# Side-chain variation in a nanobody against a TfoX domain

A phenylalanine in a loop, just beyond a strand bearing two arginines and a methionine, was the most distinctive residue of the site studied here. The target was a TfoX N-terminal domain-containing protein from Pseudomonadota, and the binder was a nanobody of 123 residues.

Target sequence: MTAGDSFAEFLCEQLAPLGRITLRRMFGKAGVFCDGLMLGMLADETLYFRVDEQNREAFAEAAAFPPLNYAKGDQLIDLAFWRAPDRLFDEPDELLAWARLALAAARRVAAKRKRSASTRRAGDD

Starting nanobody: EVQLVESGGGLVQPGGSLTLSCAASGFTVRDNDMAWYRQAPGKKRELVAGILYDGTKLYMDSVKGRFTISRDNAKNSVYLQMNSLRAEDTAVYYCATTQSYGNDYTGPGKYLWGQGTLVTVSS

Predicted complex (target, then binder):
């Protein structure tokens, strides 16, 4: 088992209280999903949480690191994946608190996409 | 038959712009994760930008703020707008998809690649 595989198993165990945690391989990285909603990305042993306008202040400590992505094109910080500080991996309750905020952002994305599907005549992203 | 066809590459001076297009057939870009990769001579193919099934966009660090990936579901196409081009952006650019295979991190992935379009940034 590689170090990356062990870290992924650790994360799944730590995040299990949120719901059914699964990983999906994407672009050489792993998407971290809870009940089918992507709350984060795992790149090697670096965890990134989904951040949006509503949760970004709670993630201020993560702003010290480069994000995994910019948000949508001309709205540079609307949605982003920000690095979880390494200290969280020794702080199970706080790790879960951050993960719940990321999951809330994932739910907002899903709700927005559902409304777009309902008006499919404008089915762009 | 499932295919990806890239276009829009060419020769451009540093600081210039290009738009790459990727027309997909045999599957729906709306339902799949789509990406642009690039490969410079003698180097490994690397992710440039991705757009996930839910519209979330990902970029490598060196292109953030300069490149924009987008998707037109009606035309079943994906685009890469490249601005402020640099010599190090010179590469063959490939459109790619990794179709979803469920929730299993360890499950097999399937990559489909286009034939590539050459971008040369030279003064």
């Amino acid at each position: 088992m590689t170090a990356g595989d062990s870290f992924a198993e650790f994360l799944c165990e730590q995040l299990a209280p949120l719901g059914r945690i699964t990983l999906r391989r994407m672009f050489g990285k792993a998407g971290v999903f809870c009940d089918g909603l992507m709350l984060g990305m795992l790149a090697d042993e670096t965890l990134y949480f989904r951040v949006d306008e509503q949760n970004r202040e709670a993630f201020a400590e993560a702003a010290a690191f480069p994000p995994l992505n910019y948000a949508k094109g001309d709205q540079l910080i609307d949605l982003a994946f920000w690095r979880a500080p390494d200290r969280l991996f020794d702080e199970p309750d706080e790790l879960l608190a951050w993960a719940r905020l990321a999951l809330a952002a994932a739910r907002r994305v899903a709700a927005k996409r559902k409304r777009s599907a309902s008006t499919r005549r404008a089915g762009d992203d | 038959e499932v295919q990806l066809v890239e276009s829009g590459g060419g020769l451009v001076q540093p600081g210039g712009s290009l738009t790459l297009s990727c027309a997909a057939s045999g599957f729906t870009v709306r339902d799949n994760d789509m990406a642009w990769y690039r490969q410079a001579p003698g180097k490994k193919r690397e992710l440039v930008a991705g757009i996930l099934y839910d519209g979330t966009k990902l970029y490598m660090d060196s292109v953030k703020g300069r490149f924009t990936i987008s998707r037109d579901n009606a035309k079943n196409s994906v685009y890469l707008q490249m601005n402020s081009l640099r010599a190090e952006d010179t590469a063959v650019y490939y459109c790619a998809t990794t179709q979803s295979y469920g929730n299993d991190y360890t499950g097999p992935g399937k990559y489909l690649w286009g034939q590539g379009t050459l971008v040369t940034v030279s003064s």

All structures and outcomes came from computational prediction, and none from experiment. Each candidate was made from the working design, the best nanobody up to that point. Numbering is sequential rather than by an antibody scheme, and residues belong to the binder unless assigned to the target.

## Lys57 to Leu and Gly102 to Pro

According to the model, these mutations likely enhanced binding greatly, and both were kept. The starting nanobody could not be placed reliably, whereas this candidate could. Leu57 in CDR2 only grazed target Asn69, and Pro102 in CDR3 grazed target Thr22 and Leu23. Removing a positive charge or stiffening CDR3 may have helped, but the effects were not separated.

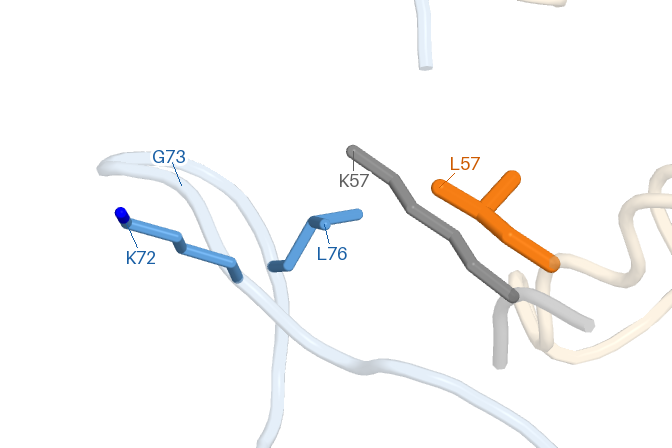
Lys57 to Leu near target Lys72, Gly73 and Leu76, with the old side chain gray, the new one orange and target residues blue. These views use one predicted model apiece and draw its polar contacts as dashes; the text counts only contacts that most of the models share.

## Tyr53 to Arg and Gly107 to Thr

Against the working design, this candidate was predicted to be a far weaker binder, and it was discarded. Tyr53 in CDR2 had rested against target Phe33 and hydrogen-bonded through its backbone to target Arg113, while the backbone of Gly107 in CDR3 had bonded to target Arg25. With both mutated, no dependable placement remained.

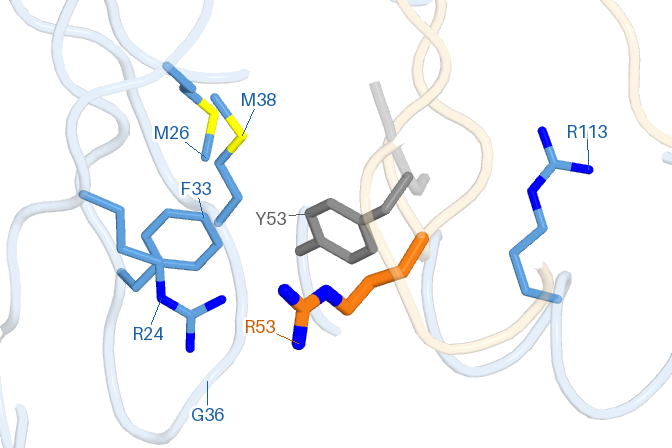
Tyr53 to Arg among target Arg24, Met26, Phe33 and Arg113.

## Gly107 to Thr

With Gly107 to Thr alone, predicted binding improved, and the mutation was retained. The contacts did not explain why: Thr107 merely brushed target Arg25, without glycine's hydrogen bond, and Asn103 lost a backbone bond to target Leu23. The result did implicate Arg53 in the preceding decline.

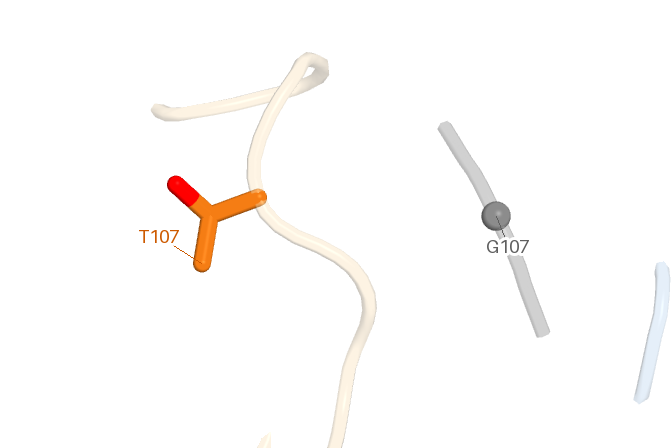
Gly107 to Thr, with the old binder laid onto the new pose and no target residue close enough to draw.

## Arg30 to Asp and Asp33 to Gln

These CDR1 mutations rendered the modelled binder far less potent and were rejected. Arg30 had hydrogen-bonded to target Arg113, whereas Asp30 made no lasting contact, and Asp31 lost its salt bridge to that arginine. Gln33 lay against target Met26 and Phe27 but lacked the aspartate's salt bridge to target Arg24. The lost charge pairs plausibly outweighed contacts gained elsewhere.

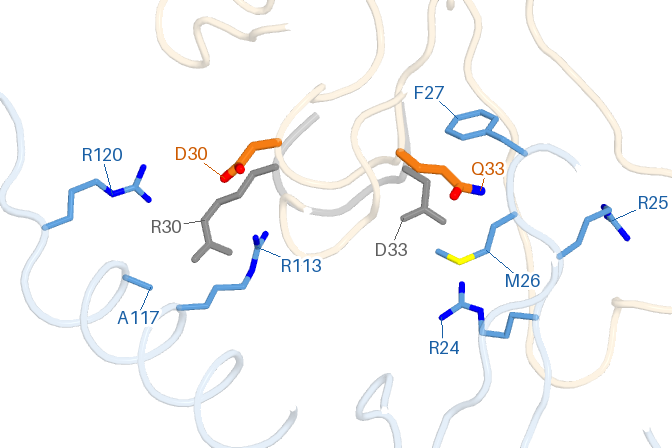
Arg30 to Asp and Asp33 to Gln, with target Arg24, Phe27, Arg113 and Arg120.

## Arg30 to His and Tyr59 to Pro

The model indicated that this pair likely enhanced binding, and both were carried forward. His30 kept the backbone bond to target Arg113 without holding arginine's positive charge near target Arg113 and Arg120. In CDR2, Tyr59 had skimmed target Tyr70, whereas Pro59 settled against target Asn69. Tyr53 also gained contact with target Met26. Reduced repulsion, closer packing or both could have been responsible.

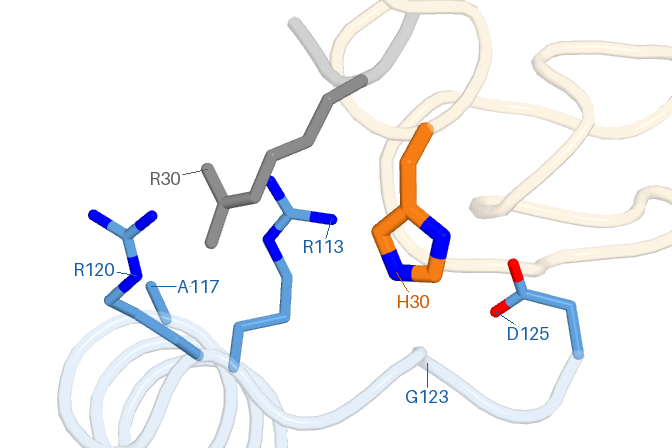
Arg30 to His near target Arg113, Arg120 and Asp125.

## Tyr53 to Trp and Thr56 to Ser

Compared with the working design, this CDR2 candidate was expected to bind far more weakly, and it was dropped. The nanobody shifted, and Trp53 met target Val109 and Arg113 instead of Met26 and Phe33. Ser56 scarcely reached target Phe81, where threonine had rested, and His30 and Asp31 lost their bonds to target Arg113. An oversized ring or the missing methyl group may have disturbed the fit.

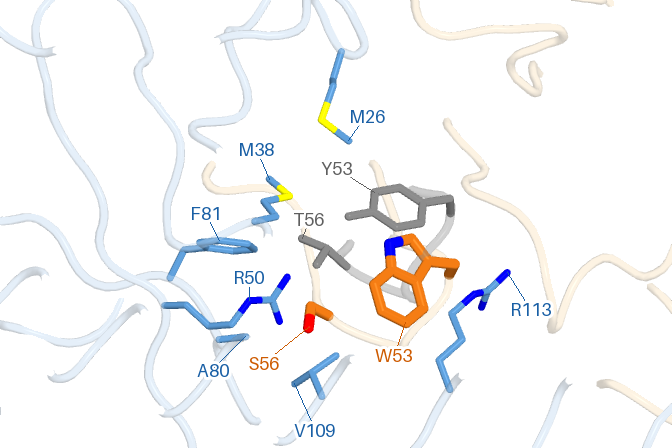
Tyr53 to Trp and Thr56 to Ser, with target Met26, Phe81, Val109 and Arg113.

## Leu58 to Ile and Tyr101 to Arg

Computed binding deteriorated with these mutations, and neither was kept. Ile58 in CDR2 preserved leucine's contact with target Met41 and added target Lys29, but Tyr53 parted from target Met26. In CDR3, Tyr101 had lain against target Arg24, which Arg101 hardly touched, perhaps because their charges repelled.

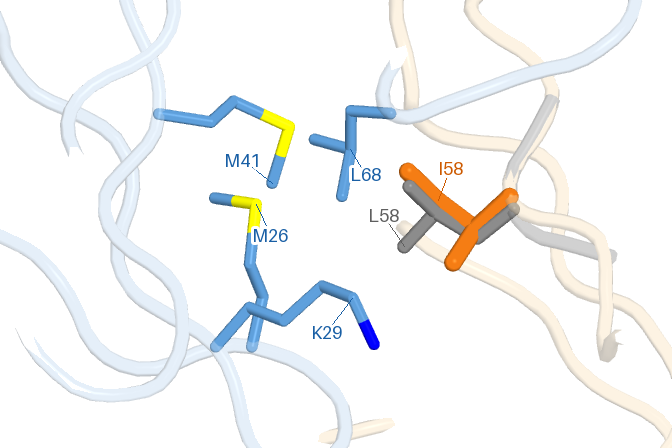
Leu58 to Ile beside target Met26, Lys29, Met41 and Leu68.

## Thr98 to Glu

Thr98 to Glu made the nanobody a more potent binder in the prediction and joined the working design. This CDR3 threonine had only just reached target Phe27. Glutamate lay against target Arg25 and Phe27 and hydrogen-bonded to the latter's backbone. Ser100 and Thr107 gained bonds to target Arg25, although Tyr101 left target Arg24. A longer, acidic side chain probably suited this basic stretch.

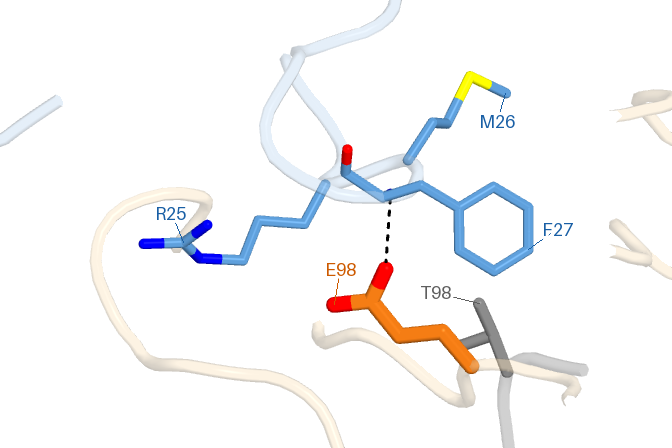
Thr98 to Glu beside target Arg25, Met26 and Phe27.

## Tyr53 to Thr

By the model's account, Tyr53 to Thr likely diminished binding sharply, so tyrosine stayed. The backbone bond to target Arg113 survived, but packing against target Met26 and Phe33 disappeared, and Leu52 lost target Met41. Despite new contacts elsewhere, threonine seemed too small to replace the ring on this hydrophobic patch.

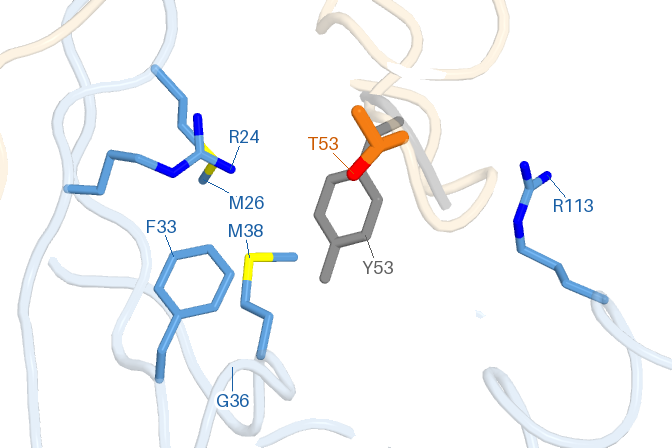
Tyr53 to Thr with target Met26, Phe33, Met38 and Arg113.

## Leu58 to Gln and Tyr105 to Met

Relative to the working design, this candidate was computed to be much the weaker binder and was set aside. Gln58 exchanged packing against target Met41 for a hydrogen bond to the backbone of target Met26. Met105 in CDR3 still met target Leu23 and Ala30 but lost target Ala8 and the backbone bond to target Arg25. Leu47, Leu52 and Leu57 also lost contacts, and either mutation may have loosened the interface.

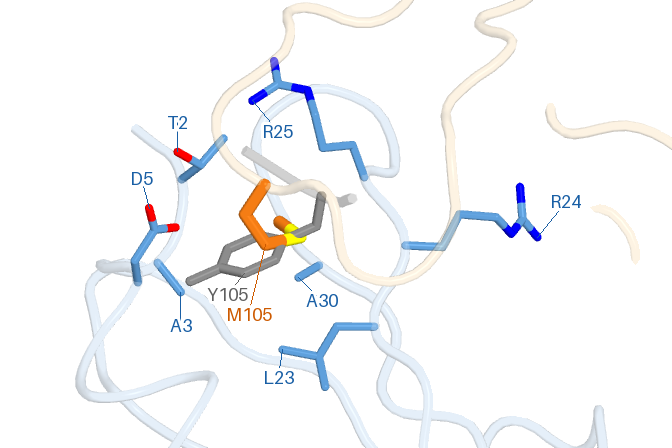
Tyr105 to Met near target Leu23, Arg25 and Ala30.

## Tyr101 to Met

Predicted binding held steady with Tyr101 to Met, and the working design was unchanged. Both side chains made only glancing contact with target Leu23, suggesting that the position contributed little at this stage.

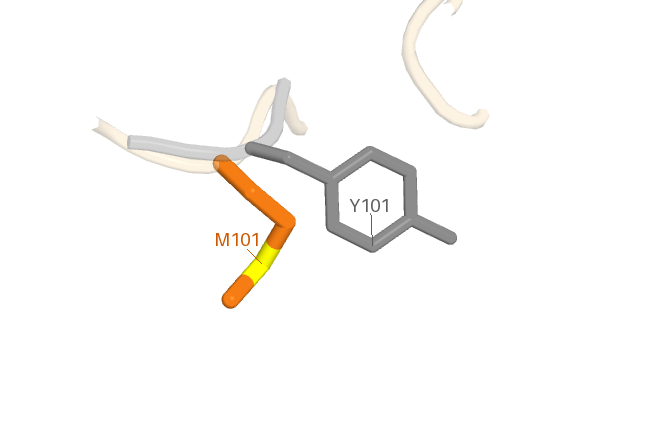
Tyr101 to Met, with no target residue near enough to draw.

## Thr107 to Val

Thr107 to Val left the modelled binder about as potent as before and was not adopted. The backbone bond to target Arg25 faded to a light touch, while His30 gained contact with target Arg120. The threonine hydroxyl appeared dispensable.

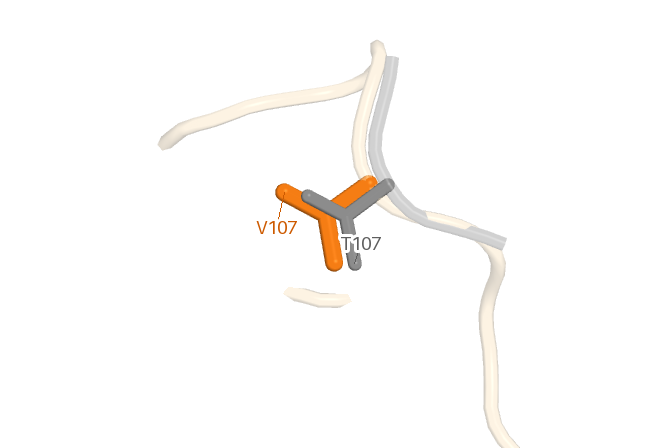
Thr107 to Val, with no target residue within drawing distance.

## Tyr105 to Phe

The model suggested that Tyr105 to Phe had no appreciable effect on binding, and tyrosine remained. Phenylalanine lost target Ala30 but preserved the contacts with target Ala8 and Leu23 and the backbone bond to target Arg25. The ring apparently sufficed without its hydroxyl.

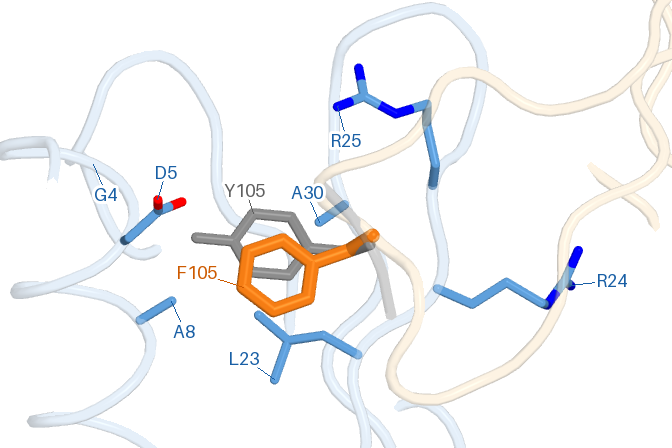
Tyr105 to Phe among target Ala8, Leu23, Arg25 and Ala30.

## Tyr53 to Phe

Beside the working design, the Phe53 candidate was predicted to be an equally good binder and did not replace it. It retained the contacts with target Met26, Phe33 and Arg113 and added target Met38. Together with the earlier substitutions, this implied that the patch favored a single aromatic ring.

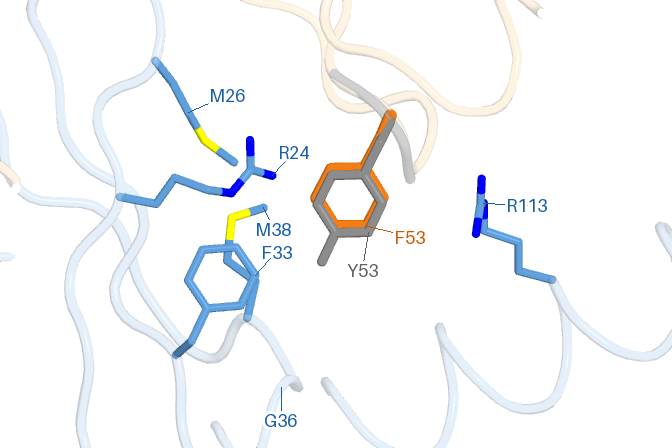
Tyr53 to Phe with target Met26, Phe33, Met38 and Arg113.

## His30 to Ser and Tyr53 to Arg

Modelled binding worsened with this pair, which was discarded. The nanobody moved, and both Ser30 and Asp31 lacked the former bonds to target Arg113. Arg53 left the hydrophobic patch and lay against target Arg24, a probably unfavorable meeting of like charges, although its share of the loss was not isolated.

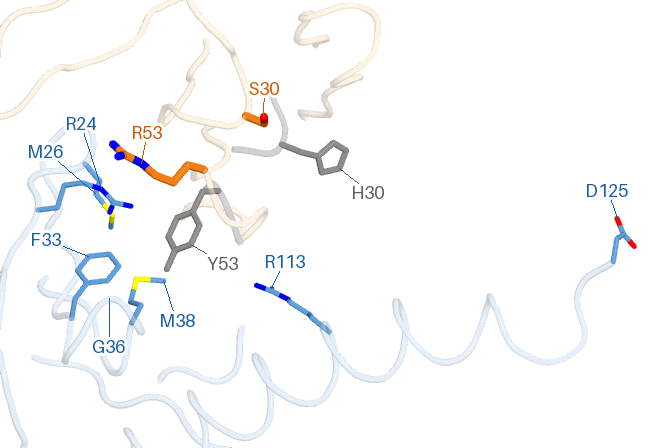
His30 to Ser and Tyr53 to Arg, with target Arg24, Met26, Phe33 and Arg113.

## Ser100 to Val

Ser100 to Val made the predicted binder neither more nor less potent, so serine was retained in CDR3. Valine gave up a hydrogen bond to the backbone of target Arg25 but lay against both that residue and target Arg24. Tyr53 also reached target Arg24, while Glu98 lost its packing against target Arg25. These exchanges seemed to balance.

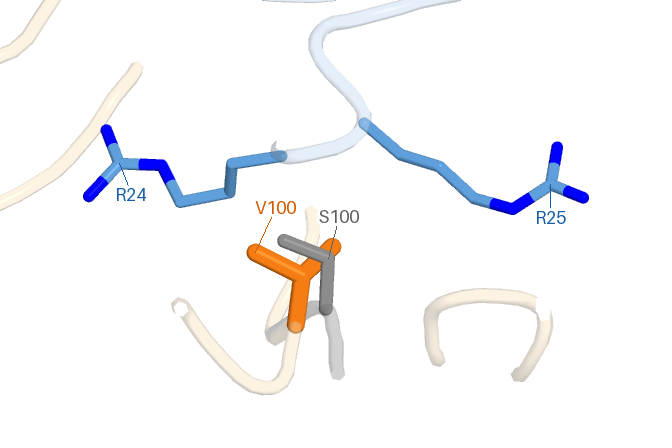
Ser100 to Val beside target Arg24 and Arg25.

## The resulting design and the preferences of the site

The best design overall was the candidate that introduced Thr98 to Glu, which also carried Arg30 to His, Lys57 to Leu, Tyr59 to Pro, Gly102 to Pro and Gly107 to Thr. Its interface was modelled with confidence, and its predicted binding far exceeded that of the starting nanobody.

Final sequence: EVQLVESGGGLVQPGGSLTLSCAASGFTVHDNDMAWYRQAPGKKRELVAGILYDGTLLPMDSVKGRFTISRDNAKNSVYLQMNSLRAEDTAVYYCATEQSYPNDYTTPGKYLWGQGTLVTVSS

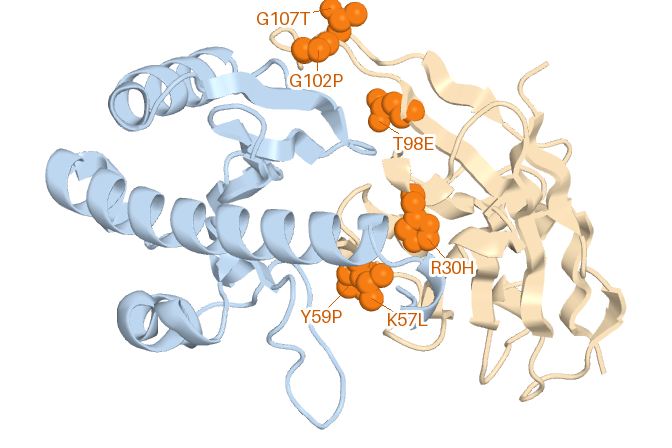
The whole final complex, with the target pale blue, the binder pale orange and side chains that differ from the start as orange spheres.

The predictions favored a binder that surrounded target Phe27, here with residues including Ala35, Tyr37, Leu47, Leu52 and Tyr111, and covered target Met41 with Leu52 and Leu58. Position 53 was best served by tyrosine or phenylalanine against target Met26 and Phe33, and either ring suited position 105. Around this hydrophobic core, acidic residues met the target's arginines: Asp31, Asp33 and Asp54 paired with target Arg113, Arg24 and Arg50, respectively, and Glu98 lay along target Arg25.

Positions 100, 101 and 107 tolerated the nonpolar replacements tried. The predictions disfavored a small or positively charged residue at position 53. On the weaker evidence of paired mutations, they also argued against tryptophan there, a polar residue at 58, removal of the acid at 33, and arginines facing this already basic surface.